User: My nanobody covers a patch on an XRE family transcriptional regulator from Bacteria: mostly helical, with exposed leucine and isoleucine side chains ringed by lysines, plus a few loop residues at the edge. These are the starting sequences, numbered sequentially along each chain.

Target: MKLYGYRGKSNISGLRIRQARVKRKFSQEDLAKKLQLIGLDITQKTISNIENGNRIVPDYELQFYAKVLQVGILWLLGMTDDKS
Starting nanobody: QVQLVESGGGPVEAGGSLRLSCAASGRTFSILFMAWFRQAPGKEREFLSVLNVGTGYASIADSVKGRFTMSRDPAKITVYLQMNGLKPEDTAVYYCAAMNNYESVVDLDPKHVDDWGQGTQVTVSS

Structure prediction before any mutation:
């Protein structure tokens, strides 16, 4: 039973987080270090779980991913094809 | 406007240590990150380390990891670069940098630095 799942996943943004990270040529460890630098204490292992849909992404984390990956929050959520 | 003043450079023998300081003054409330770069003769400016002024988290370039450490004075906008095991290849002008936004630390590109110090010379003799 999934208490907080959506269509069998714990998040909806992980796929686009991975897509944006790969496009910028960041490893998961690179992304984790950049997030820690700007104030989100997160590990490479957690990034992997997010990208695979296995970890919830709280709303306050989205702003950090958007900043480091230089994409819009609406794009991360799949609400637009415009990465702005 | 921010002013950055480096100190602590100078000549040193190979294997020695130096501690560089950078004090920020002026409109320092806008500073989010402080960093160290260096520029050897005939080369491009090289990133060394960056520190989040608010959290104290520091990241250091692989090329100097284990020898150089960045830290801060939490009471004021002052950062330090501790350099141990110095080699002749470390001879360069060392620059302090301040950055006012998160975009500046995504690529660690000198073009995205908001304020630079004038630099301090480090010369490592063999």
């Amino acid at each position: 039973m999934k208490l907080y799942g959506y269509r069998g996943k714990s998040n909806i943004s992980g796929l686009r987080i991975r897509q944006a990270r790969v496009k910028r040529k960041f490893s998961q460890e690179d992304l984790a270090k950049k997030l820690q630098l700007i104030g989100l204490d997160i590990t490479q292992k957690t990034i992997s779980n997010i990208e695979n849909g296995n970890r919830i992404v709280p709303d306050y984390e989205l702003q950090f991913y958007a900043k480091v990956l230089q994409v819009g929050i609406l794009w991360l959520l799949g609400m637009t094809d415009d990465k702005s | 406007q921010v002013q950055l003043v480096e100190s602590g450079g100078g000549p040193v023998e190979a294997g020695g240590s130096l501690r560089l300081s950078c004090a920020a003054s002026g409109r320092t409330f806008s500073i989010l990150f402080m960093a160290w770069f260096r520029q050897a003769p005939g080369k491009e400016r090289e990133f060394l380390s960056v520190l989040n002024v608010g959290t104290g988290y520091a990241s250091i370039a692989d090329s100097v990891k284990g020898r150089f450490t960045m830290s801060r004075d939490p009471a004021k906008i002052t950062v330090y670069l501790q350099m141990n095991g110095l080699k002749p290849e470390d001879t360069a002008v060392y620059y302090c940098a301040a950055m006012n936004n998160y975009e500046s630390v995504v690529d660690l590109d000198p073009k995205h630095v908001d304020d630079w110090g004038q630099g301090t010379q480090v010369t490592v003799s063999s």

What holds the two together?

Model: Every structure and binding effect discussed here is computed, not measured at the bench, so whether any design really binds is unknown. In the model, the binder's Phe33 (CDR1), Val50, Asn52 and Tyr57 (CDR2) and Val105 (CDR3) gather around target Leu37. CDR3 also places Tyr102 against target Ile38 and Lys67, Val106 against target Phe26, and Asp107 in a salt bridge with target Arg24. The starting design is the current lead.

User: Characterise the effect of Val106→Ala, in CDR3, on binding to the target.

Model: Unfavourable: binding is predicted to suffer, so the starting design stays in front. Val106 packs against target Phe26, and its backbone hydrogen-bonds to target Lys34. The model can't place Ala106 with confidence. Alanine's smaller side chain probably offers too little nonpolar surface here.

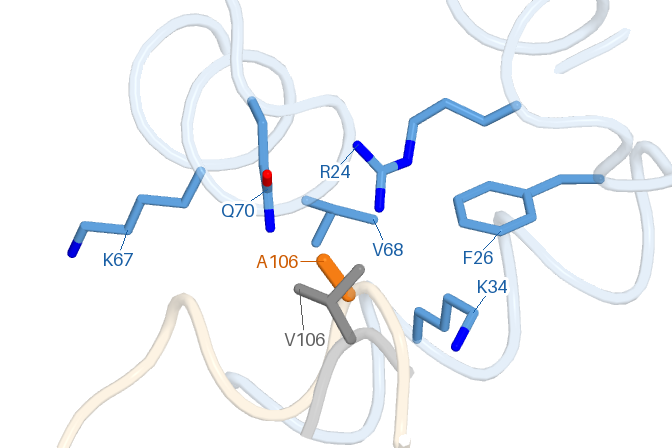
Val106→Ala in close-up, with the old side chain gray, the new one orange, and target residues including Phe26, Lys34 and Val68 blue. In every panel, a dashed line is a polar contact in that particular model; the description keeps to bonds found in a majority of the models.

User: Judge the Phe33→Ser/Val50→Leu/Asn52→Tyr/Asp107→Asn variant: does binding to the target drop?

Model: Yes, it is predicted to drop by a wide margin, and the lead is unchanged. Phe33 packs on target Leu37 and Ile38, Val50 on Leu37, and Asn52 both packs on Leu37 and hydrogen-bonds to its backbone. Asp107 pairs with target Arg24. None of the four new residues is placed reliably. Losing an aromatic ring and a negative charge together plausibly hurts, but the shares can't be separated.

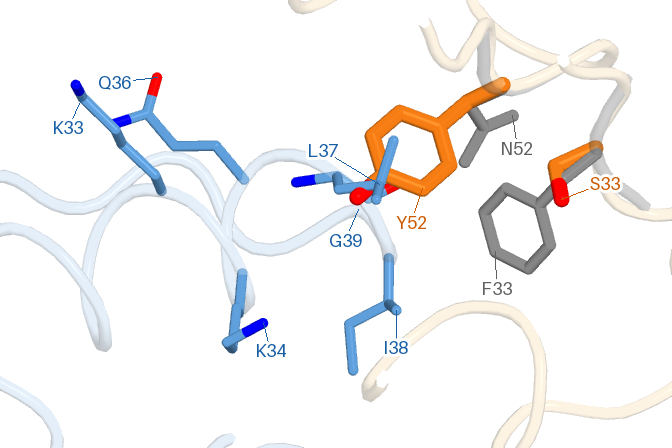
Asn52→Tyr and Phe33→Ser, laid onto the earlier design's pose, near target Leu37, Ile38 and Gly39.

User: Should Ser59→Ile, in CDR2, go into the affinity-maturation round?

Model: Yes; it is predicted to boost binding, and this variant becomes the current lead. Ser59 has no steady contact with the target, whereas Ile59 packs against target Lys33 and Leu37. The likely gain is extra nonpolar contact beside Leu37.

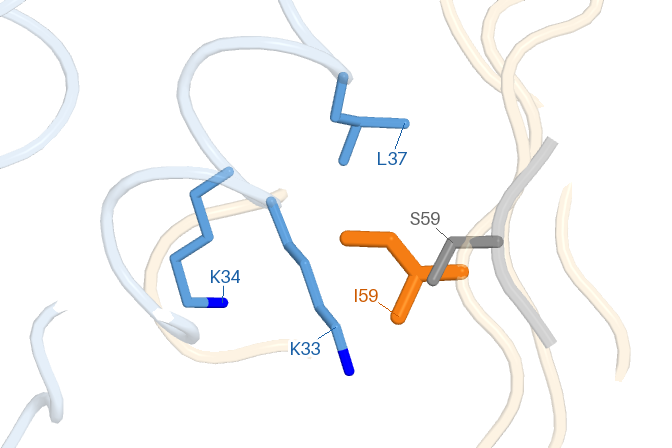
Ser59→Ile beside target Lys33, Lys34 and Leu37.

User: Does Tyr57→Phe compromise binding relative to the current lead?

Model: No, it is predicted to match it, so the lead stays as it is. Tyr57 packs on target Gln36 and Leu37; Phe57 keeps both and adds Lys33, while the binder's Asn52 stops packing on Leu37. The aromatic ring seems to matter more here than the hydroxyl.

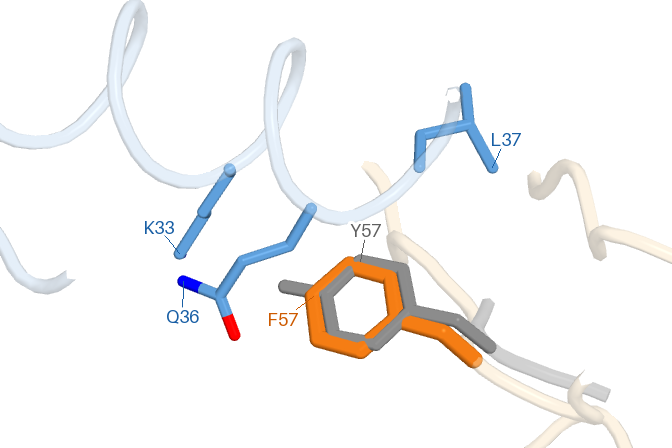
Tyr57→Phe facing target Lys33, Gln36 and Leu37.

User: Would ordering Val50→Trp/Tyr57→Ser/Tyr102→Asn/Val105→Glu give me a better binder than I have now?

Model: No, a much worse binder, by prediction; the lead is kept. Val50, Tyr57 and Val105 all pack on target Leu37, Val105's backbone also bonds to target Lys34, and Tyr102 covers target Ile38 and Lys67. No replacement has a trustworthy position. The variant removes two aromatic rings and puts a charge at a nonpolar contact, a plausible but unseparated set of causes.

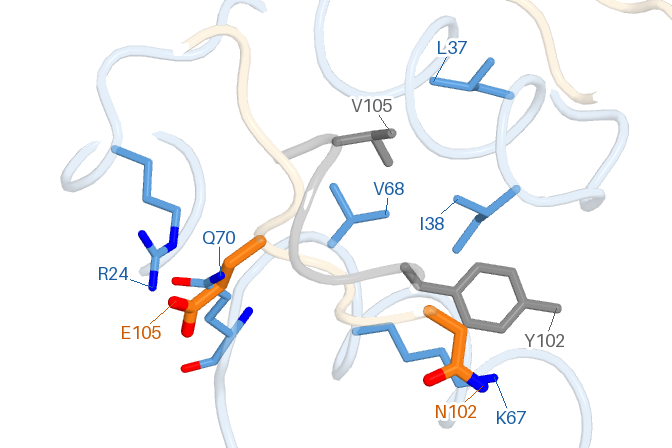
Val105→Glu and Tyr102→Asn, laid onto the earlier design's pose, near target Leu37, Ile38 and Lys67.

User: If the binder carried Tyr57→Asp, would its binding to the target get stronger?

Model: No, it is expected to weaken instead, and the lead holds. Asp57 only grazes target Gln36 and Leu37, where Tyr57 packs firmly. Nearby, Ile59 gains contact with target Lys34, but Asn52 loses Leu37 and Tyr102 loses Ile38. A short, charged side chain is probably a poor substitute for an aromatic ring against Leu37.

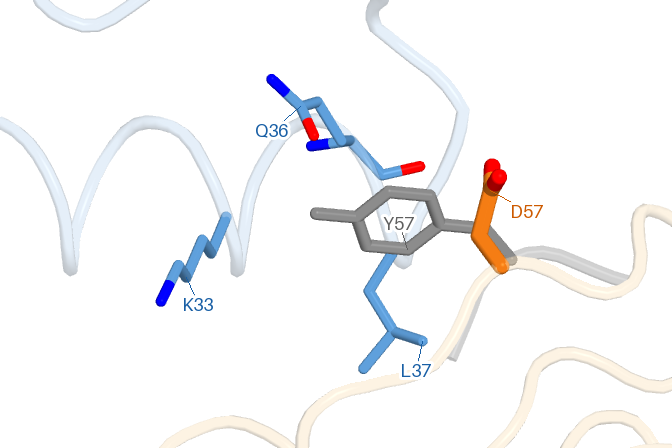
Tyr57→Asp near target Lys33, Gln36 and Leu37.

User: Characterise the effect of Val50→Thr/Ile59→Met/Tyr102→Asn/Glu103→Leu on binding to the target.

Model: Unfavourable: predicted binding falls, and the lead is retained. Thr50 still packs on target Leu37, and Leu103 grazes target Gln70 just as Glu103 does. The changes lie elsewhere: Met59 has only light contact with target Lys33, Lys34 and Leu37, where Ile59 packs on Lys33 and Leu37, and Asn102 keeps Ile38 but loses Lys67. Those weaker contacts may explain the decline, though neither is tested alone.

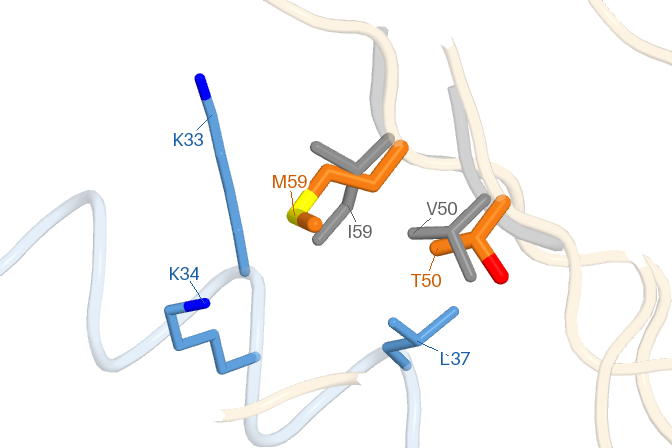
Ile59→Met and Val50→Thr around target Lys33, Lys34 and Leu37.

User: Judge the Phe33→Leu/Asn52→Asp/Tyr57→Leu/Val106→Tyr variant: does binding to the target drop?

Model: Yes, steeply, according to the prediction, so the lead remains. In the lead, Phe33 packs on target Leu37 and Ile38, Tyr57 on Gln36 and Leu37, and Asn52 on Leu37 with a hydrogen bond to its backbone. Val106 now packs on target Val68 and Gln70, with its backbone bonded to Lys34. The replacements have no dependable placement. Loss of both aromatic rings near Leu37 may contribute, but four changes are entangled.

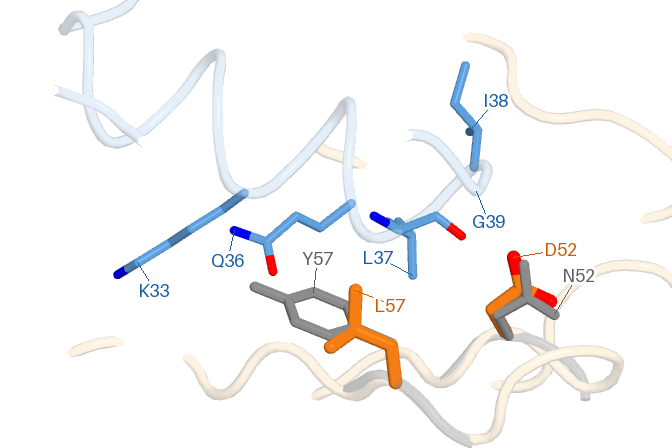
Tyr57→Leu and Asn52→Asp, laid onto the earlier design's pose, near target Gln36, Leu37 and Gly39.

User: Should Phe33→Tyr/Ile59→Ser/Val105→Leu/Val106→Ser go into the affinity-maturation round?

Model: No; it is predicted to undermine binding badly, and the lead does not change. Ile59 packs on target Lys33 and Leu37, Val105 on Leu37, and Val106 on Val68 and Gln70; the model loses confidence in all four replaced positions, including Tyr33. Two nonpolar side chains become small, polar serines, which probably weakens the packing, though no single replacement can be blamed.

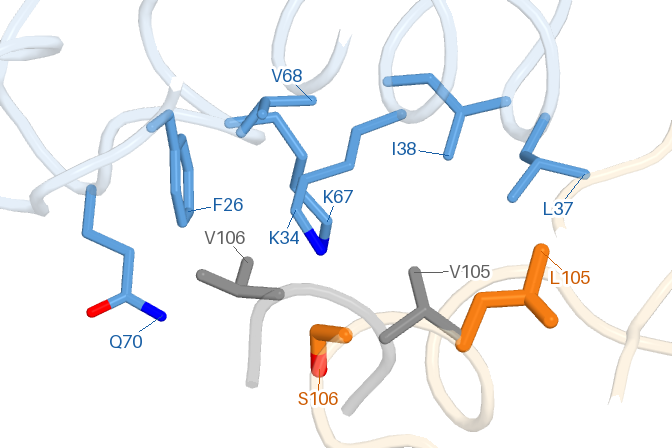
Val106→Ser and Val105→Leu near target Lys34, Leu37 and Val68.

User: Does Phe33→Tyr/Tyr57→Phe/Ser104→Asp/Asp114→Ser compromise binding relative to the current lead?

Model: No, it is predicted to match it; the lead is not replaced. Tyr33 keeps Phe33's packing on target Leu37 and Ile38. Phe57 retains Gln36 and Leu37 and adds Lys33. Positions 104 and 114, both in CDR3, have no steady target contact before or after. Keeping an aromatic ring at 33 and 57 likely preserves the contacts.

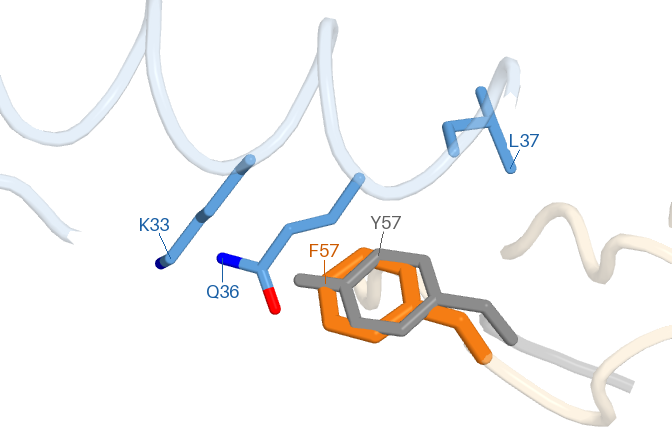
Tyr57→Phe beside target Lys33, Gln36 and Leu37.

User: Would ordering Tyr102→Leu/Val106→Lys give me a better binder than I have now?

Model: No, a far worse binder is predicted, and the lead stands. Tyr102 packs on target Ile38 and Lys67, and Val106 on Val68 and Gln70; neither Leu102 nor Lys106 is placed convincingly. Lys106 brings positive charge to a region already holding target Lys34 and Lys67, so repulsion is a plausible factor, but Tyr102→Leu comes with it.

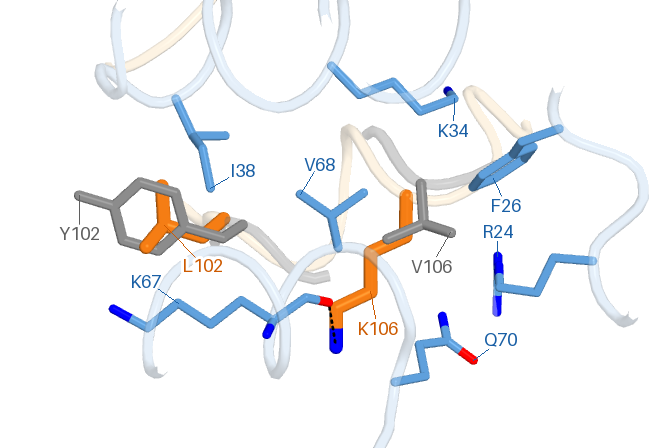
Val106→Lys and Tyr102→Leu near target Lys34, Ile38 and Lys67.

User: If the binder carried Phe33→Tyr/Ile59→Ser/Tyr102→Phe/Val106→Ser, would its binding to the target get stronger?

Model: No, it is predicted to weaken greatly, leaving the lead in place. The lead's packing by Ile59 on target Lys33 and Leu37, and by Val106 on Val68 and Gln70, can't be confirmed for the serines. Tyr33 and Phe102 are also uncertainly placed. Both aromatic replacements keep a ring, so the two losses of nonpolar bulk are likelier contributors, without proof of either.

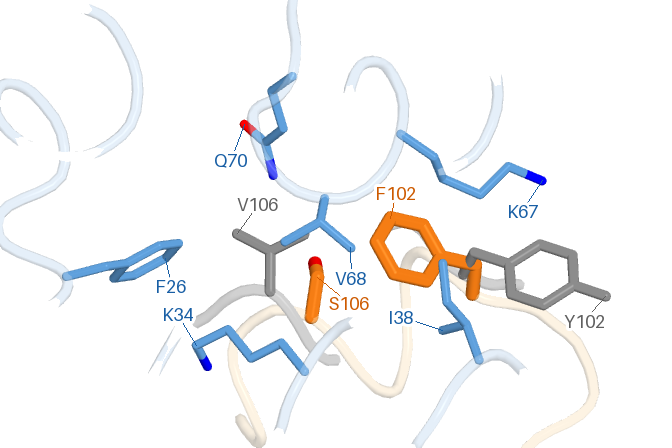
Val106→Ser and Tyr102→Phe near target Ile38, Lys67 and Val68.

User: Characterise the effect of Tyr102→Phe/Val105→Leu, both in CDR3, on binding to the target.

Model: Unfavourable: binding is predicted to decline, and the lead is kept. Phe102 holds Tyr102's packing on target Ile38 and Lys67. Leu105 still packs on target Leu37, but the backbone hydrogen bond from position 105 to Lys34 is gone. That lost bond may be the reason, though the pair isn't separated.

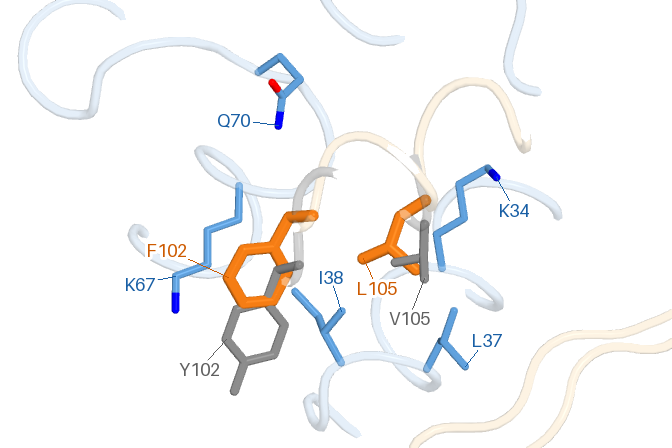
Tyr102→Phe and Val105→Leu near target Lys34, Leu37 and Ile38.

User: Judge the Ile59→Ser/Leu108→Glu variant: does binding to the target drop?

Model: Yes, it drops in the prediction, so the lead survives. Ser59 loses Ile59's packing on target Lys33 and Leu37. In CDR3, Glu108 forms a salt bridge with target Lys34, which Leu108 only brushes. The new charge pairing apparently doesn't make up for the lost nonpolar contact.

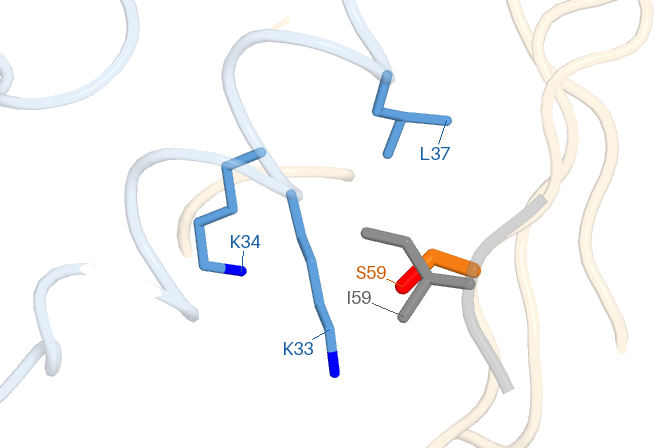
Ile59→Ser near target Lys33, Lys34 and Leu37.

User: Should Tyr57→Phe/Ile59→Ser/Ser104→Asp/Leu108→Gly go into the affinity-maturation round?

Model: No; a severe loss of binding is predicted, and the lead is unaltered. Tyr57 packs on target Gln36 and Leu37, Ile59 on Lys33 and Leu37, Leu108 barely meets Lys34, and Ser104 meets nothing steadily. All four new side chains lack a reliable pose. Since Tyr57→Phe alone is neutral, losing Ile59's nonpolar bulk is a likelier contributor, but the contacts don't settle it.

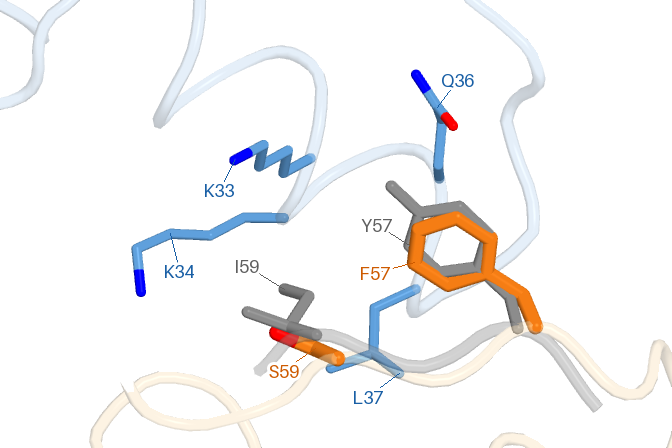
Tyr57→Phe and Ile59→Ser around target Lys33, Gln36 and Leu37.

User: Does Tyr57→Phe/Tyr102→Glu/Val106→Ile/Leu108→Tyr compromise binding relative to the current lead?

Model: No, it's a predicted improvement, and this variant becomes the current lead. Glu102 keeps the packing on target Ile38 and Lys67 and adds a salt bridge with Lys67. Tyr108 hydrogen-bonds to target Lys34, which Leu108 scarcely meets. Ile106 preserves Val106's contacts, and Phe57 adds Lys33, while Asn52 no longer packs on Leu37. The new polar links to the lysines plausibly help, but credit can't be divided.

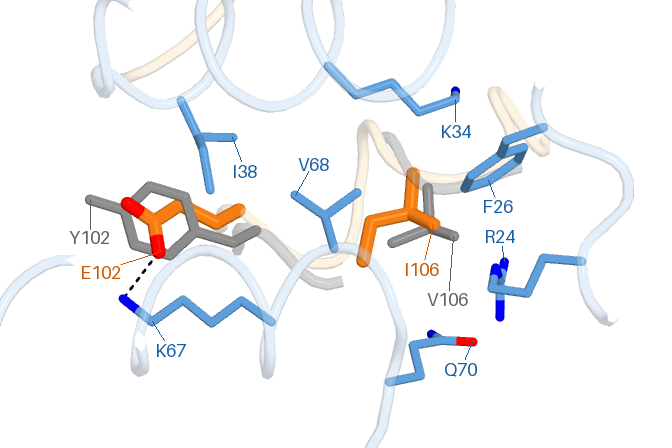
Val106→Ile and Tyr102→Glu near target Lys34, Ile38, Lys67 and Val68.

User: Would ordering Gly54→Arg/Met99→Tyr give me a better binder than I have now?

Model: Yes, a better binder is predicted, and it takes over as the current lead. The contacts don't explain why. Arg54, in CDR2, merely skims target Gly39, and Tyr99, in CDR3, has no steady target contact, like Met99 before it. Meanwhile Glu102 stops packing on Lys67 and Ile106 stops packing on Gln70.

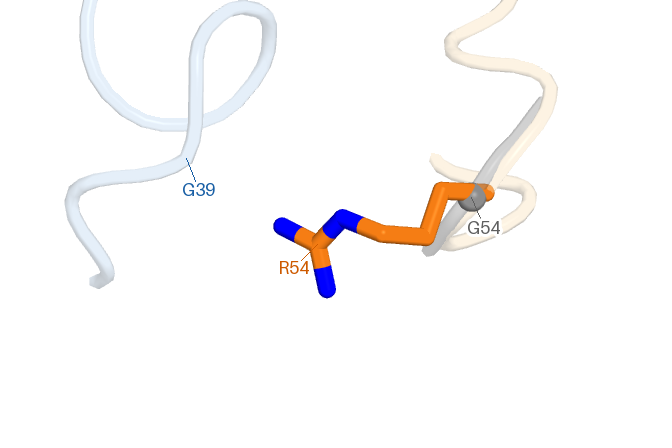
Gly54→Arg near target Gly39.

User: Which design is best overall, and what does it look like?

Model: The Gly54→Arg/Met99→Tyr variant, which also carries Ile59, Phe57, Glu102, Ile106 and Tyr108. It is predicted to bind far better than the starting design, and its modelled interface is confident.

Final nanobody: QVQLVESGGGPVEAGGSLRLSCAASGRTFSILFMAWFRQAPGKEREFLSVLNVRTGFAIIADSVKGRFTMSRDPAKITVYLQMNGLKPEDTAVYYCAAYNNEESVIDYDPKHVDDWGQGTQVTVSS

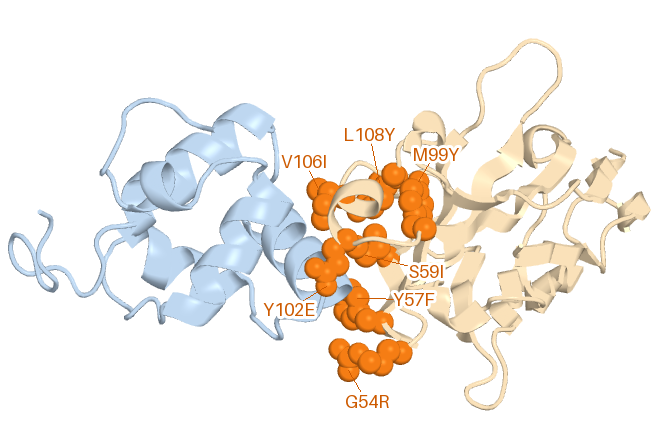
The whole final complex, with the target pale blue, the binder pale orange, and side chains that differ from the start shown as orange spheres.

User: So what does this target want from a binder?

Model: The predictions favor nonpolar packing around target Leu37, framed by partners for the surrounding charges. Position 59 gives the clearest lesson: isoleucine beats serine when changed alone, and variants that lose it do worse, though always alongside other replacements. Position 57 wants an aromatic ring; phenylalanine matches tyrosine, and aspartate is worse. At 33, tyrosine is tolerated in one neutral combination, so an aromatic side chain looks safe.

In CDR3, keep a nonpolar side chain at 106: alanine is worse alone, while isoleucine appears in a better combination. Valine at 105 is the prudent choice, since the leucine and glutamate variants all fare worse in company. Glutamate at 102 and tyrosine at 108 suit target Lys67 and Lys34, but their benefit is shown only together. Keep Asn52 and Asp107 for their bonds to Leu37's backbone and Arg24, though neither is tested alone.

Avoid small or polar side chains where Leu37 is covered, and be wary of added positive charge near the target's lysines. Arg54 and Tyr99 are worth keeping as a pair, with their separate effects and the reason for the gain still open.